User: How can a small protein grip a site that mixes exposed strand backbone, greasy side chains and positive charges? The target is a bacterial LuxR-family transcriptional regulator, and the binder has 94 residues.

Target: MDAKQALSNANAASTLKDVIQAISYSLKLHGICGFWFQGVPHCAYENYHFPKDTNLFSPTALRKPIASIASSPVVAELQRFYLNQVAANDFNFGFSLDTSKSYMYRFTSEKNDKTSLLFSKHNIQSVLSWPISCHTNRHWAGRFILLSHLSDSEIALEGLADTLKEAQNKLFECNKQLFNPFLQSSLLKDNARDILLMVANGLQNDEISTQLPISVRGVEYHMEAMRKKFGATNRANLIHLAHQYELI

Starting binder: MLRLLESGDDFAVKVYLDDDGNLVIEFYDNPDDEEPDVYFILNLEALDRSRLAERILEVARSVVDFDDADSFKKFTDDVKEFVEDLDEFLDDED

Predicted starting complex, target first:
């Protein structure tokens, strides 16, 4: 049974942990020993259209991922150490932020290559960054970071893209919004999302203020702040953009 | 801070802050195991803290099957208590 077909046979009612175990099994058939997964903005951080005055998706912020899963506790510890201690000075991290293509990490033979030293300490010879696009995620993608004990040339790349696409589909069937970086960030704090939902249902600001512990003036401030954040031209345009980012 | 949250006999959930200030959620398929089966990391600086209990419950429902409504209610109450304690802890640091 090949990796893609084994994963496709997983029960659609499976829990997230069952899905992660099935993904790990399927990826071992490609020579992958561990992974972590998170949702990331679709555009490169310089091309991000969401408010530029926030640091939510800067390279610095992306070193502290919002809502990620790891295939094992060892992988989770490795991820945290890499992002906190190594990634800031690793050119591979910068290249891995590009969601348009997969990227194989490049290790140098220099004495002070912290990236190479860290991964070799865990017997990791290859690291791949693999974003997976999805038609329903216009502004973000799921991204796998794949770890292997094998060298770059020994990894079974045939069929890997299809396996990862199916893996993402299974994760999203469990809980897609858990991985939505726009929903999981502090972009919409307090009652802002509830206000958006009420506006989408046709409520006016005074009606909203009667249902939330917020004055009419407070609702007006939230609405103006959100219009500025999204670059919305009016109330209807704000709701359209909120749907495109899957906030509502 | 560390909190052990459980529901039924079939699994255990541990929730704690790590040294980097992340909220870590560990899920154990067998409560007697030393290592979790699922490891989930939430960056508190990036999260909407007003929805933290909802977020923890959402993760848990995605990971484990609860035996019945009573076990889910107990777990929900434990999560709410943990979040209240966490909010007090974080507010005291201000």
């Amino acid at each position: 049974m090949d990796a893609k077909q084994a994963l496709s046979n997983a029960n659609a009612a499976s829990t997230l942990k069952d899905v992660i175990q099935a993904i790990s099994y399927s990826l071992k058939l490609h020579g992958i020993c561990g992974f972590w997964f998170q949702g990331v903005p679709h555009c490169a951080y310089e091309n991000y259209h969401f408010p530029k005055d926030t640091n939510l998706f800067s390279p610095t912020a992306l070193r502290k991922p919002i809502a990620s899963i790891a295939s094992s506790p060892v992988v989770a510890e490795l991820q945290r150490f890499y992002l906190n201690q190594v990634a800031a000075n690793d050119f591979n991290f910068g290249f891995s932020l590009d969601t348009s293509k997969s990227y194989m990490y490049r290790f140098t033979s220099e004495k002070n290559d912290k990236t190479s030293l860290l991964f070799s300490k865990h017997n990791i010879q290859s690291v791949l960054s693999w974003p997976i696009s999805c038609h329903t995620n216009r502004h973000w993608a799921g991204r796998f970071i794949l770890l292997s004990h094998l060298s770059d040339s020994e990894i079974a790349l045939e069929g890997l893209a299809d396996t990862l696409k199916e893996a993402q589909n299974k994760l999203f069937e469990c809980n897609k919004q858990l991985f939505n970086p726009f929903l999981q960030s502090s972009l919409l704090k307090d009652n802002a999302r509830d206000i958006l939902l009420m506006v989408a249902n046709g409520l006016q600001n005074d009606e909203i203020s009667t249902q939330l512990p917020i004055s009419v003036r407070g609702v007006e401030y939230h609405m103006e702040a959100m219009r500025k954040k999204f670059g919305a031209t009016n109330r209807a345009n704000l709701i359209h953009l909120a749907h495109q980012y899957e906030l509502i | 801070m560390l909190r052990l949250l459980e529901s039924g006999d079939d699994f255990a959930v541990k929730v704690y802050l790590d040294d980097d200030g992340n909220l870590v959620i560990e899920f154990y398929d067998n409560p007697d195991d030393e290592e979790p089966d699922v490891y989930f990391i939430l960056n508190l600086e990036a999260l909407d803290r007003s929805r933290l209990a909802e977020r923890i419950l959402e993760v848990a429902r995605s990971v484990v099957d609860f035996d019945d409504a009573d076990s889910f209610k107990k777990f929900t109450d434990d999560v709410k208590e943990f979040v209240e304690d966490l909010d007090e802890f974080l507010d005291d640091e201000d």

Reply: It has to replace the hydrogen bonds that water supplies while covering nonpolar surface. All structures and binding effects here are predicted by computer, not measured.

User: The first mutant swaps F to A at position 40, L to F at 42 and R to Q at 55. Binder F40 touches target A67, S68, I69 and F179, L42 touches A67, and R55 hydrogen-bonds to Q184.

Reply: The modelled interface deteriorates, with no reliable pose. Removing the ring at 40 may leave a cavity, though any of the swaps could contribute.

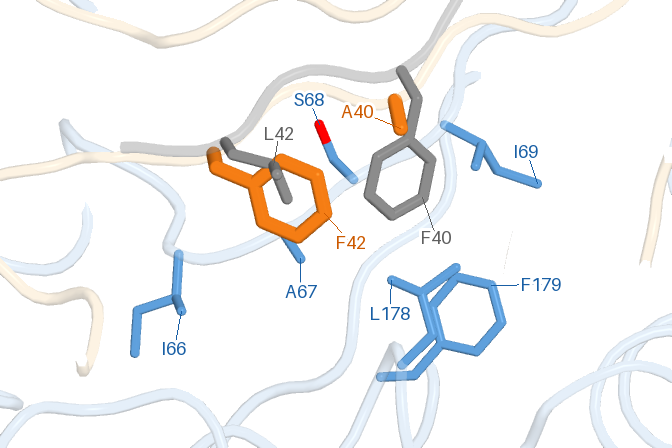
F to A at 40 and L to F at 42 near target A67, I69 and F179, with old side chains gray, new ones orange and target residues blue. Only one of the repeated predictions is pictured each time, with dashes for its possible hydrogen bonds; only those that persist from model to model count as bonds in the text.

User: What about E to F at 35, R to L at 55 and V to W at 59? E35 has no stable partner, R55 bonds to target Q184, and V59 grazes L178.

Reply: Here the modelled interface deteriorates sharply, leaving the binder's placement uncertain. Tryptophan may be too bulky, and leucine's side chain cannot hydrogen-bond.

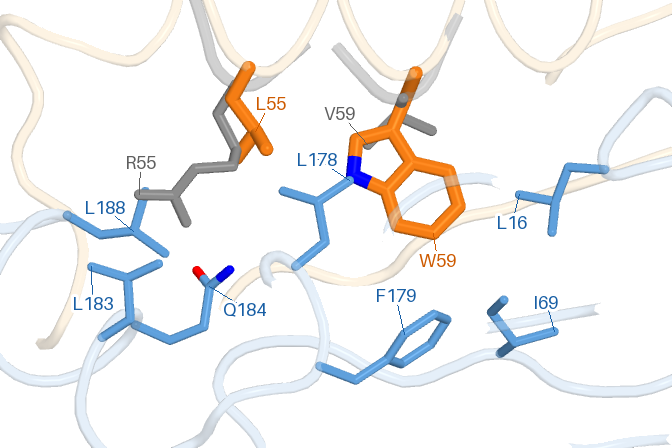
V to W at 59 and R to L at 55 near target L178 and Q184.

User: Next come D to L at 20, P to I at 36 and V to P at 63. D20 bonds to target N84, P36 touches P73, and V63 meets T15, L16 and K17.

Reply: The modelled interface deteriorates badly, and no dependable pose emerges. Proline could distort the binder's helix.

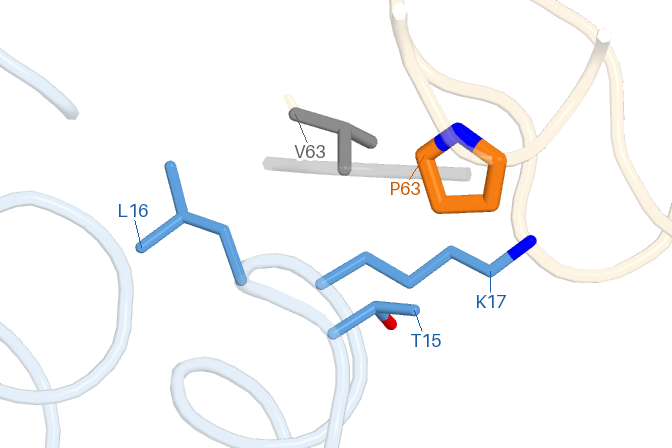
V to P at 63, overlaid on the earlier pose, near target T15, L16 and K17.

User: And Y to L at 39, L to V at 47 and D to V at 65? Y39 pairs with target A70's backbone and touches P73, A76 and R80. The others brush the target, L47 near I66 and D65 at T15.

Reply: The modelled interface improves greatly, making this the best design so far. L39 keeps the backbone bond and rests on target S72 and P73, while both valines stay peripheral. Binder D20 takes over from D18 in a salt bridge with target R80. Perhaps leucine makes room for this, but no swap is isolated.

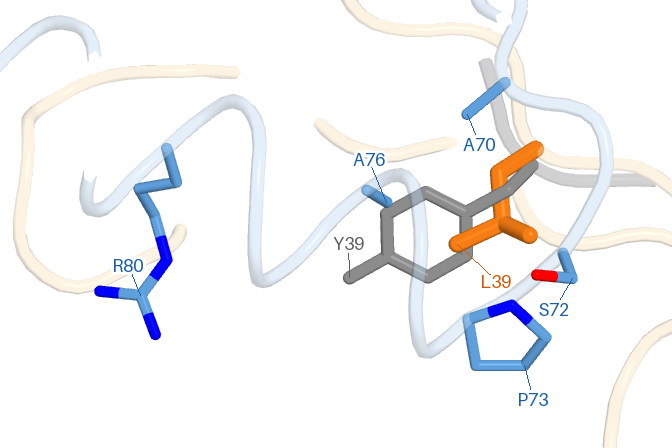
Y to L at 39 near target A70, S72, P73 and R80.

User: From there, take I to T at 41, R to T at 55 and S to A at 62. I41 pairs with target S68, R55 bonds to Q184, and S62 to L16 and N175.

Reply: The modelled interface deteriorates. The backbone bonds survive and T55 still bonds to Q184, but A62 loses the N175 bond and packing against L16. Smaller side chains may fill the interface less well.

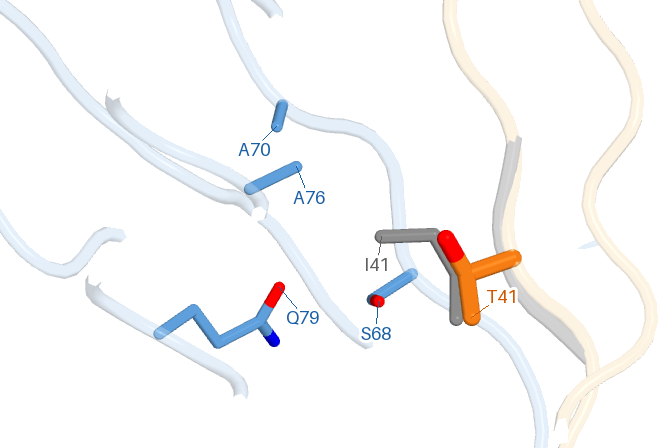
I to T at 41 near target S68 and A76.

User: Suppose we swap F to L at 40, A to Q at 46 and S to Y at 62? F40 covers target A67, I69, L178 and F179, A46 meets I66 and S186, and S62 meets L16 and N175.

Reply: A large loss: the modelled interface deteriorates and yields no trustworthy pose. The bigger residues at 46 and 62 may not suit their surroundings.

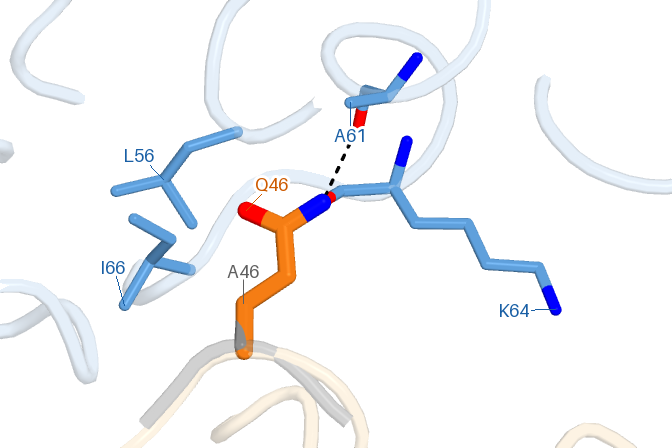
A to Q at 46 near target K64 and I66.

User: How about D to G at 19, D to P at 37 and F to H at 40? D19 skims target R80, D37 skims Q21 and S71, and F40 covers that nonpolar patch.

Reply: The modelled interface deteriorates severely, without a settled pose. Histidine may be too polar for the patch, and proline may disturb the binder's strand.

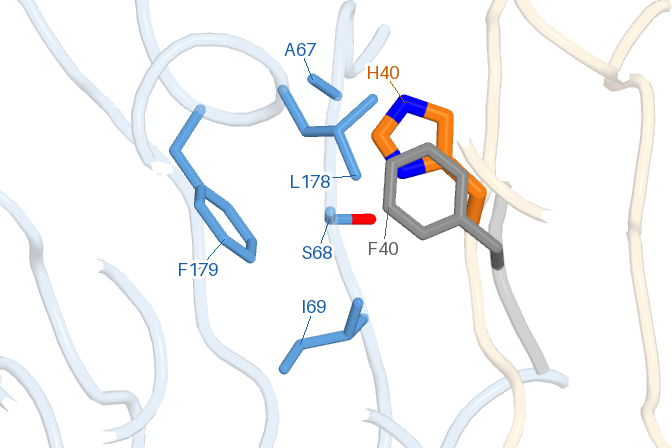
F to H at 40 near target I69, L178 and F179.

User: Consider D to S at 19, D to Y at 29 and L to V at 42. D19 skims target R80, D29 salt-bridges K17 and bonds to Q21, and L42 touches A67.

Reply: The modelled interface deteriorates steeply. S19 has no stable contact, Y29 only leans on K17, and V42 leaves A67. Binder D37 picks up K17, but D20's bridge to R80 and L39's bond to A70 vanish, suggesting a loosened strand pairing.

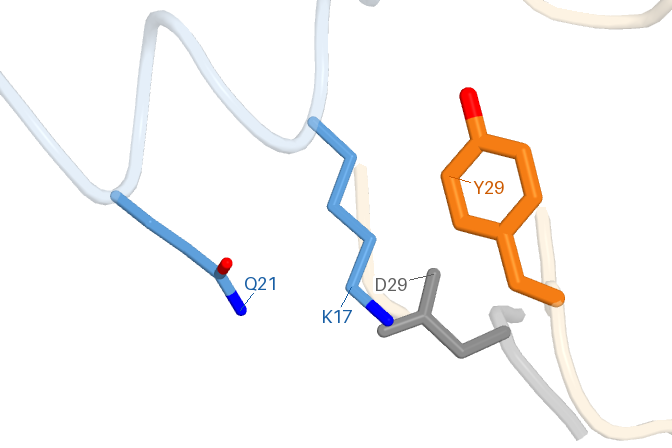
D to Y at 29 near target K17 and Q21.

User: And A to L at 46 with V to Y at 65? A46 meets target I66 and S186, and V65 grazes T15.

Reply: The modelled interface holds about level, so neither is kept. L46 adds contact with target A61 but loses the S186 backbone bond, possibly an even trade. Y65 stays marginal.

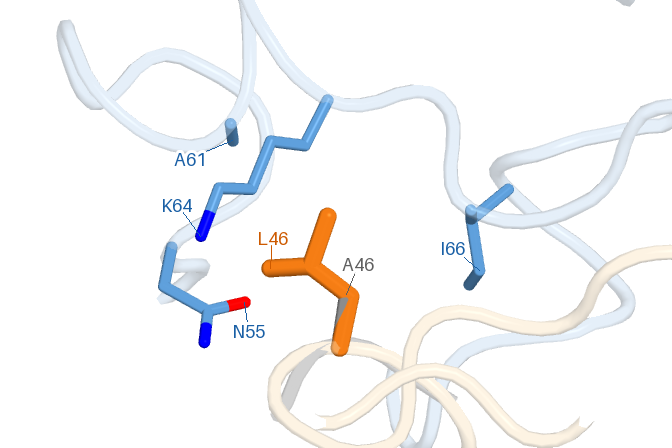
A to L at 46 near target A61 and I66.

User: What of D to N at 48, S to D at 50 and R to T at 55? D48 bonds to target Q184's backbone, S50 brushes D190, and R55 bonds to Q184.

Reply: The modelled interface improves, and all three carry forward. N48 adds a bond to target L188's backbone, and D50 to D190's despite their like charges. These may explain the gain, since T55 only grazes Q184 here and also appeared in a losing mutant.

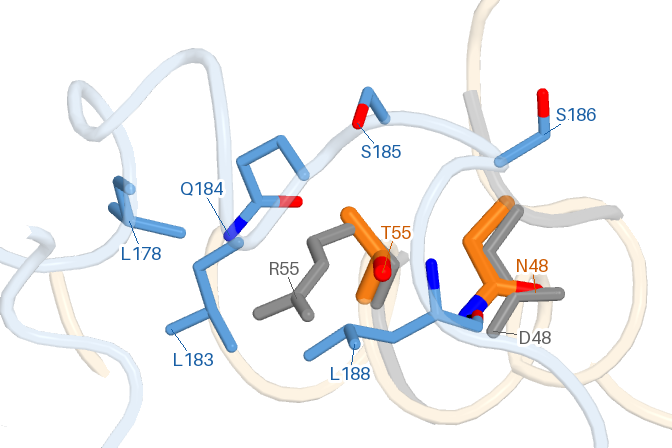
D to N at 48 and R to T at 55 near target Q184 and L188.

User: Then D to Q at 18 and F to Y at 27? D18 rests on target R80, and F27 has no lasting contact.

Reply: With these the modelled interface improves, giving a new best design so far. Q18 stays on R80, Y27 reaches target K17, and binder D19 gains a salt bridge to R80. Removing one of three adjacent acids may help the others settle.

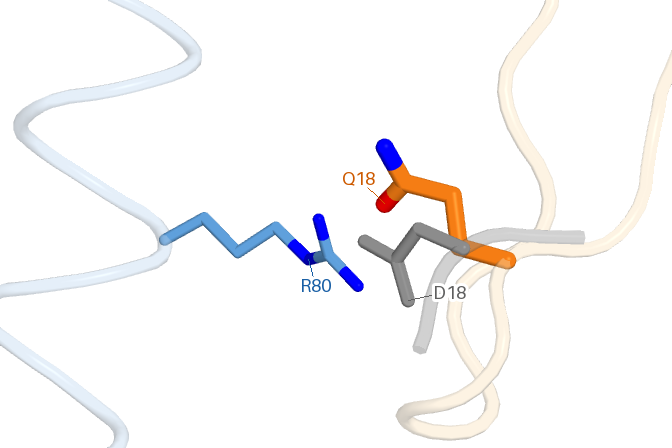
D to Q at 18 beside target R80.

User: Try D to P at 37, N to Y at 43 and R to L at 51. D37 touches target K17, N43 pairs with I66's backbone, and R51 touches L183 near R193.

Reply: The modelled interface deteriorates heavily. P37 shifts to target P73, Y43 touches K64 and pairs with P65 instead, and L51 stays on L183. Disturbing both ends of the binder's strand plausibly outweighs any relief of charge repulsion.

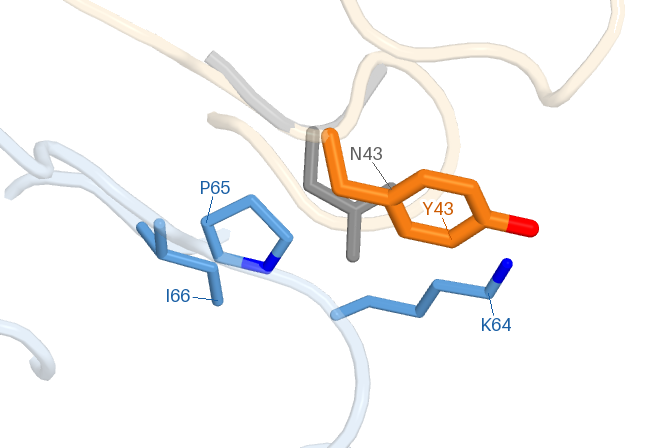
N to Y at 43 near target K64, P65 and I66.

User: What about F to L at 40, E to D at 58 and S to N at 62? F40 covers its patch, E58 brushes target N175 and L178, and S62 meets L16.

Reply: The modelled interface is essentially unchanged, and the swaps are dropped. L40 retains only L178, D58 grazes N175, and N62 adds a bond to target C174's backbone, perhaps compensating. So leucine at 40 is tolerable in some combinations.

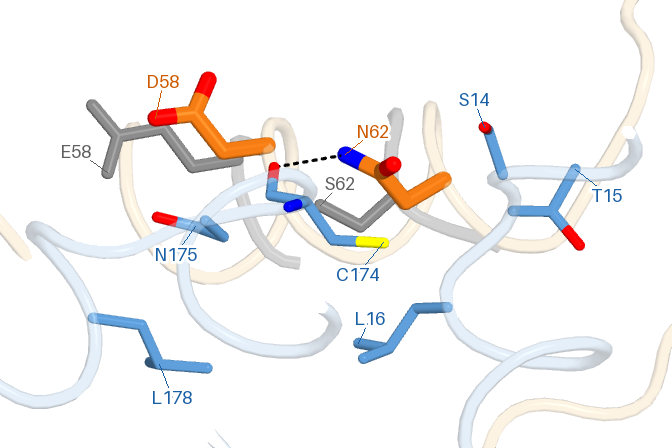
S to N at 62 and E to D at 58 near target L16, C174 and N175.

User: And K to R at 14 with V to M at 63? K14 has no regular partner, and V63 touches target L16.

Reply: The modelled interface stays much the same. R14 finds no partner and M63 still touches L16, so little seems to be added.

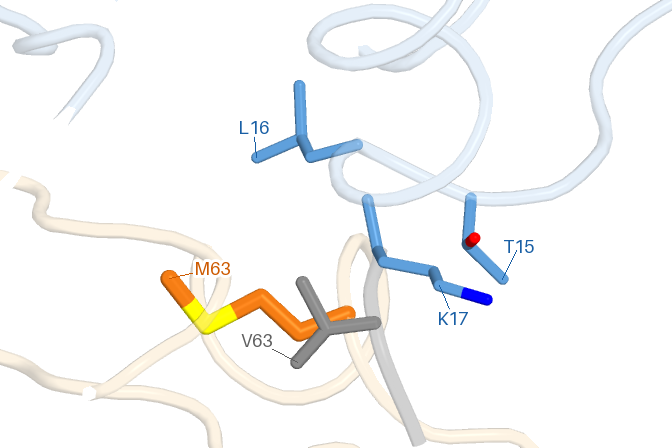
V to M at 63 near target L16.

User: Which design is best overall, and what does this target want?

Reply: The best carries L39, V47, V65, N48, D50, T55, Q18 and Y27, and its modelled interface improves greatly on the start: MLRLLESGDDFAVKVYLQDDGNLVIEYYDNPDDEEPDVLFILNLEAVNRDRLAETILEVARSVVVFDDADSFKKFTDDVKEFVEDLDEFLDDED

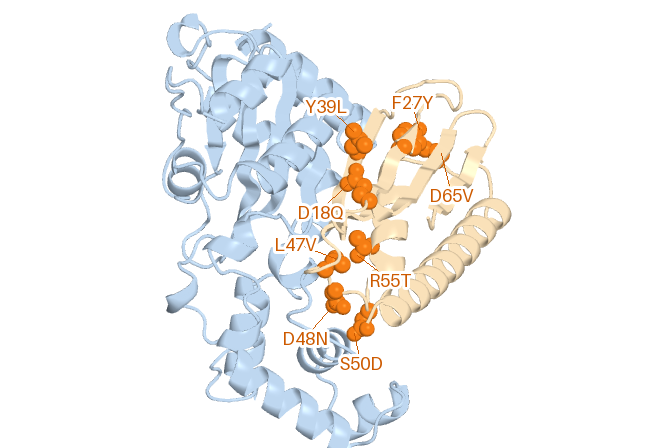
The final complex, with the target pale blue, the binder pale orange and changed side chains as orange spheres.

The predictions favor a binder strand whose backbone at 39, 41 and 43 pairs with target A70, S68 and I66. They favor leucine at 39, a sizable hydrophobe at 40 over target I69, L178 and F179, and leucine at 42 against A67. Around this core, binder acids at 19 and 20 face target R80, the acid at 29 faces K17, polar residues at 48 and 50 bond to the target's loop backbone, and 62 and 63 cover L16.

They disfavor mutants with proline at 37 or 63, alanine or histidine at 40, or large aromatics at 29, 43, 59 or 62. Because swaps came in groups, each individual preference remains an inference.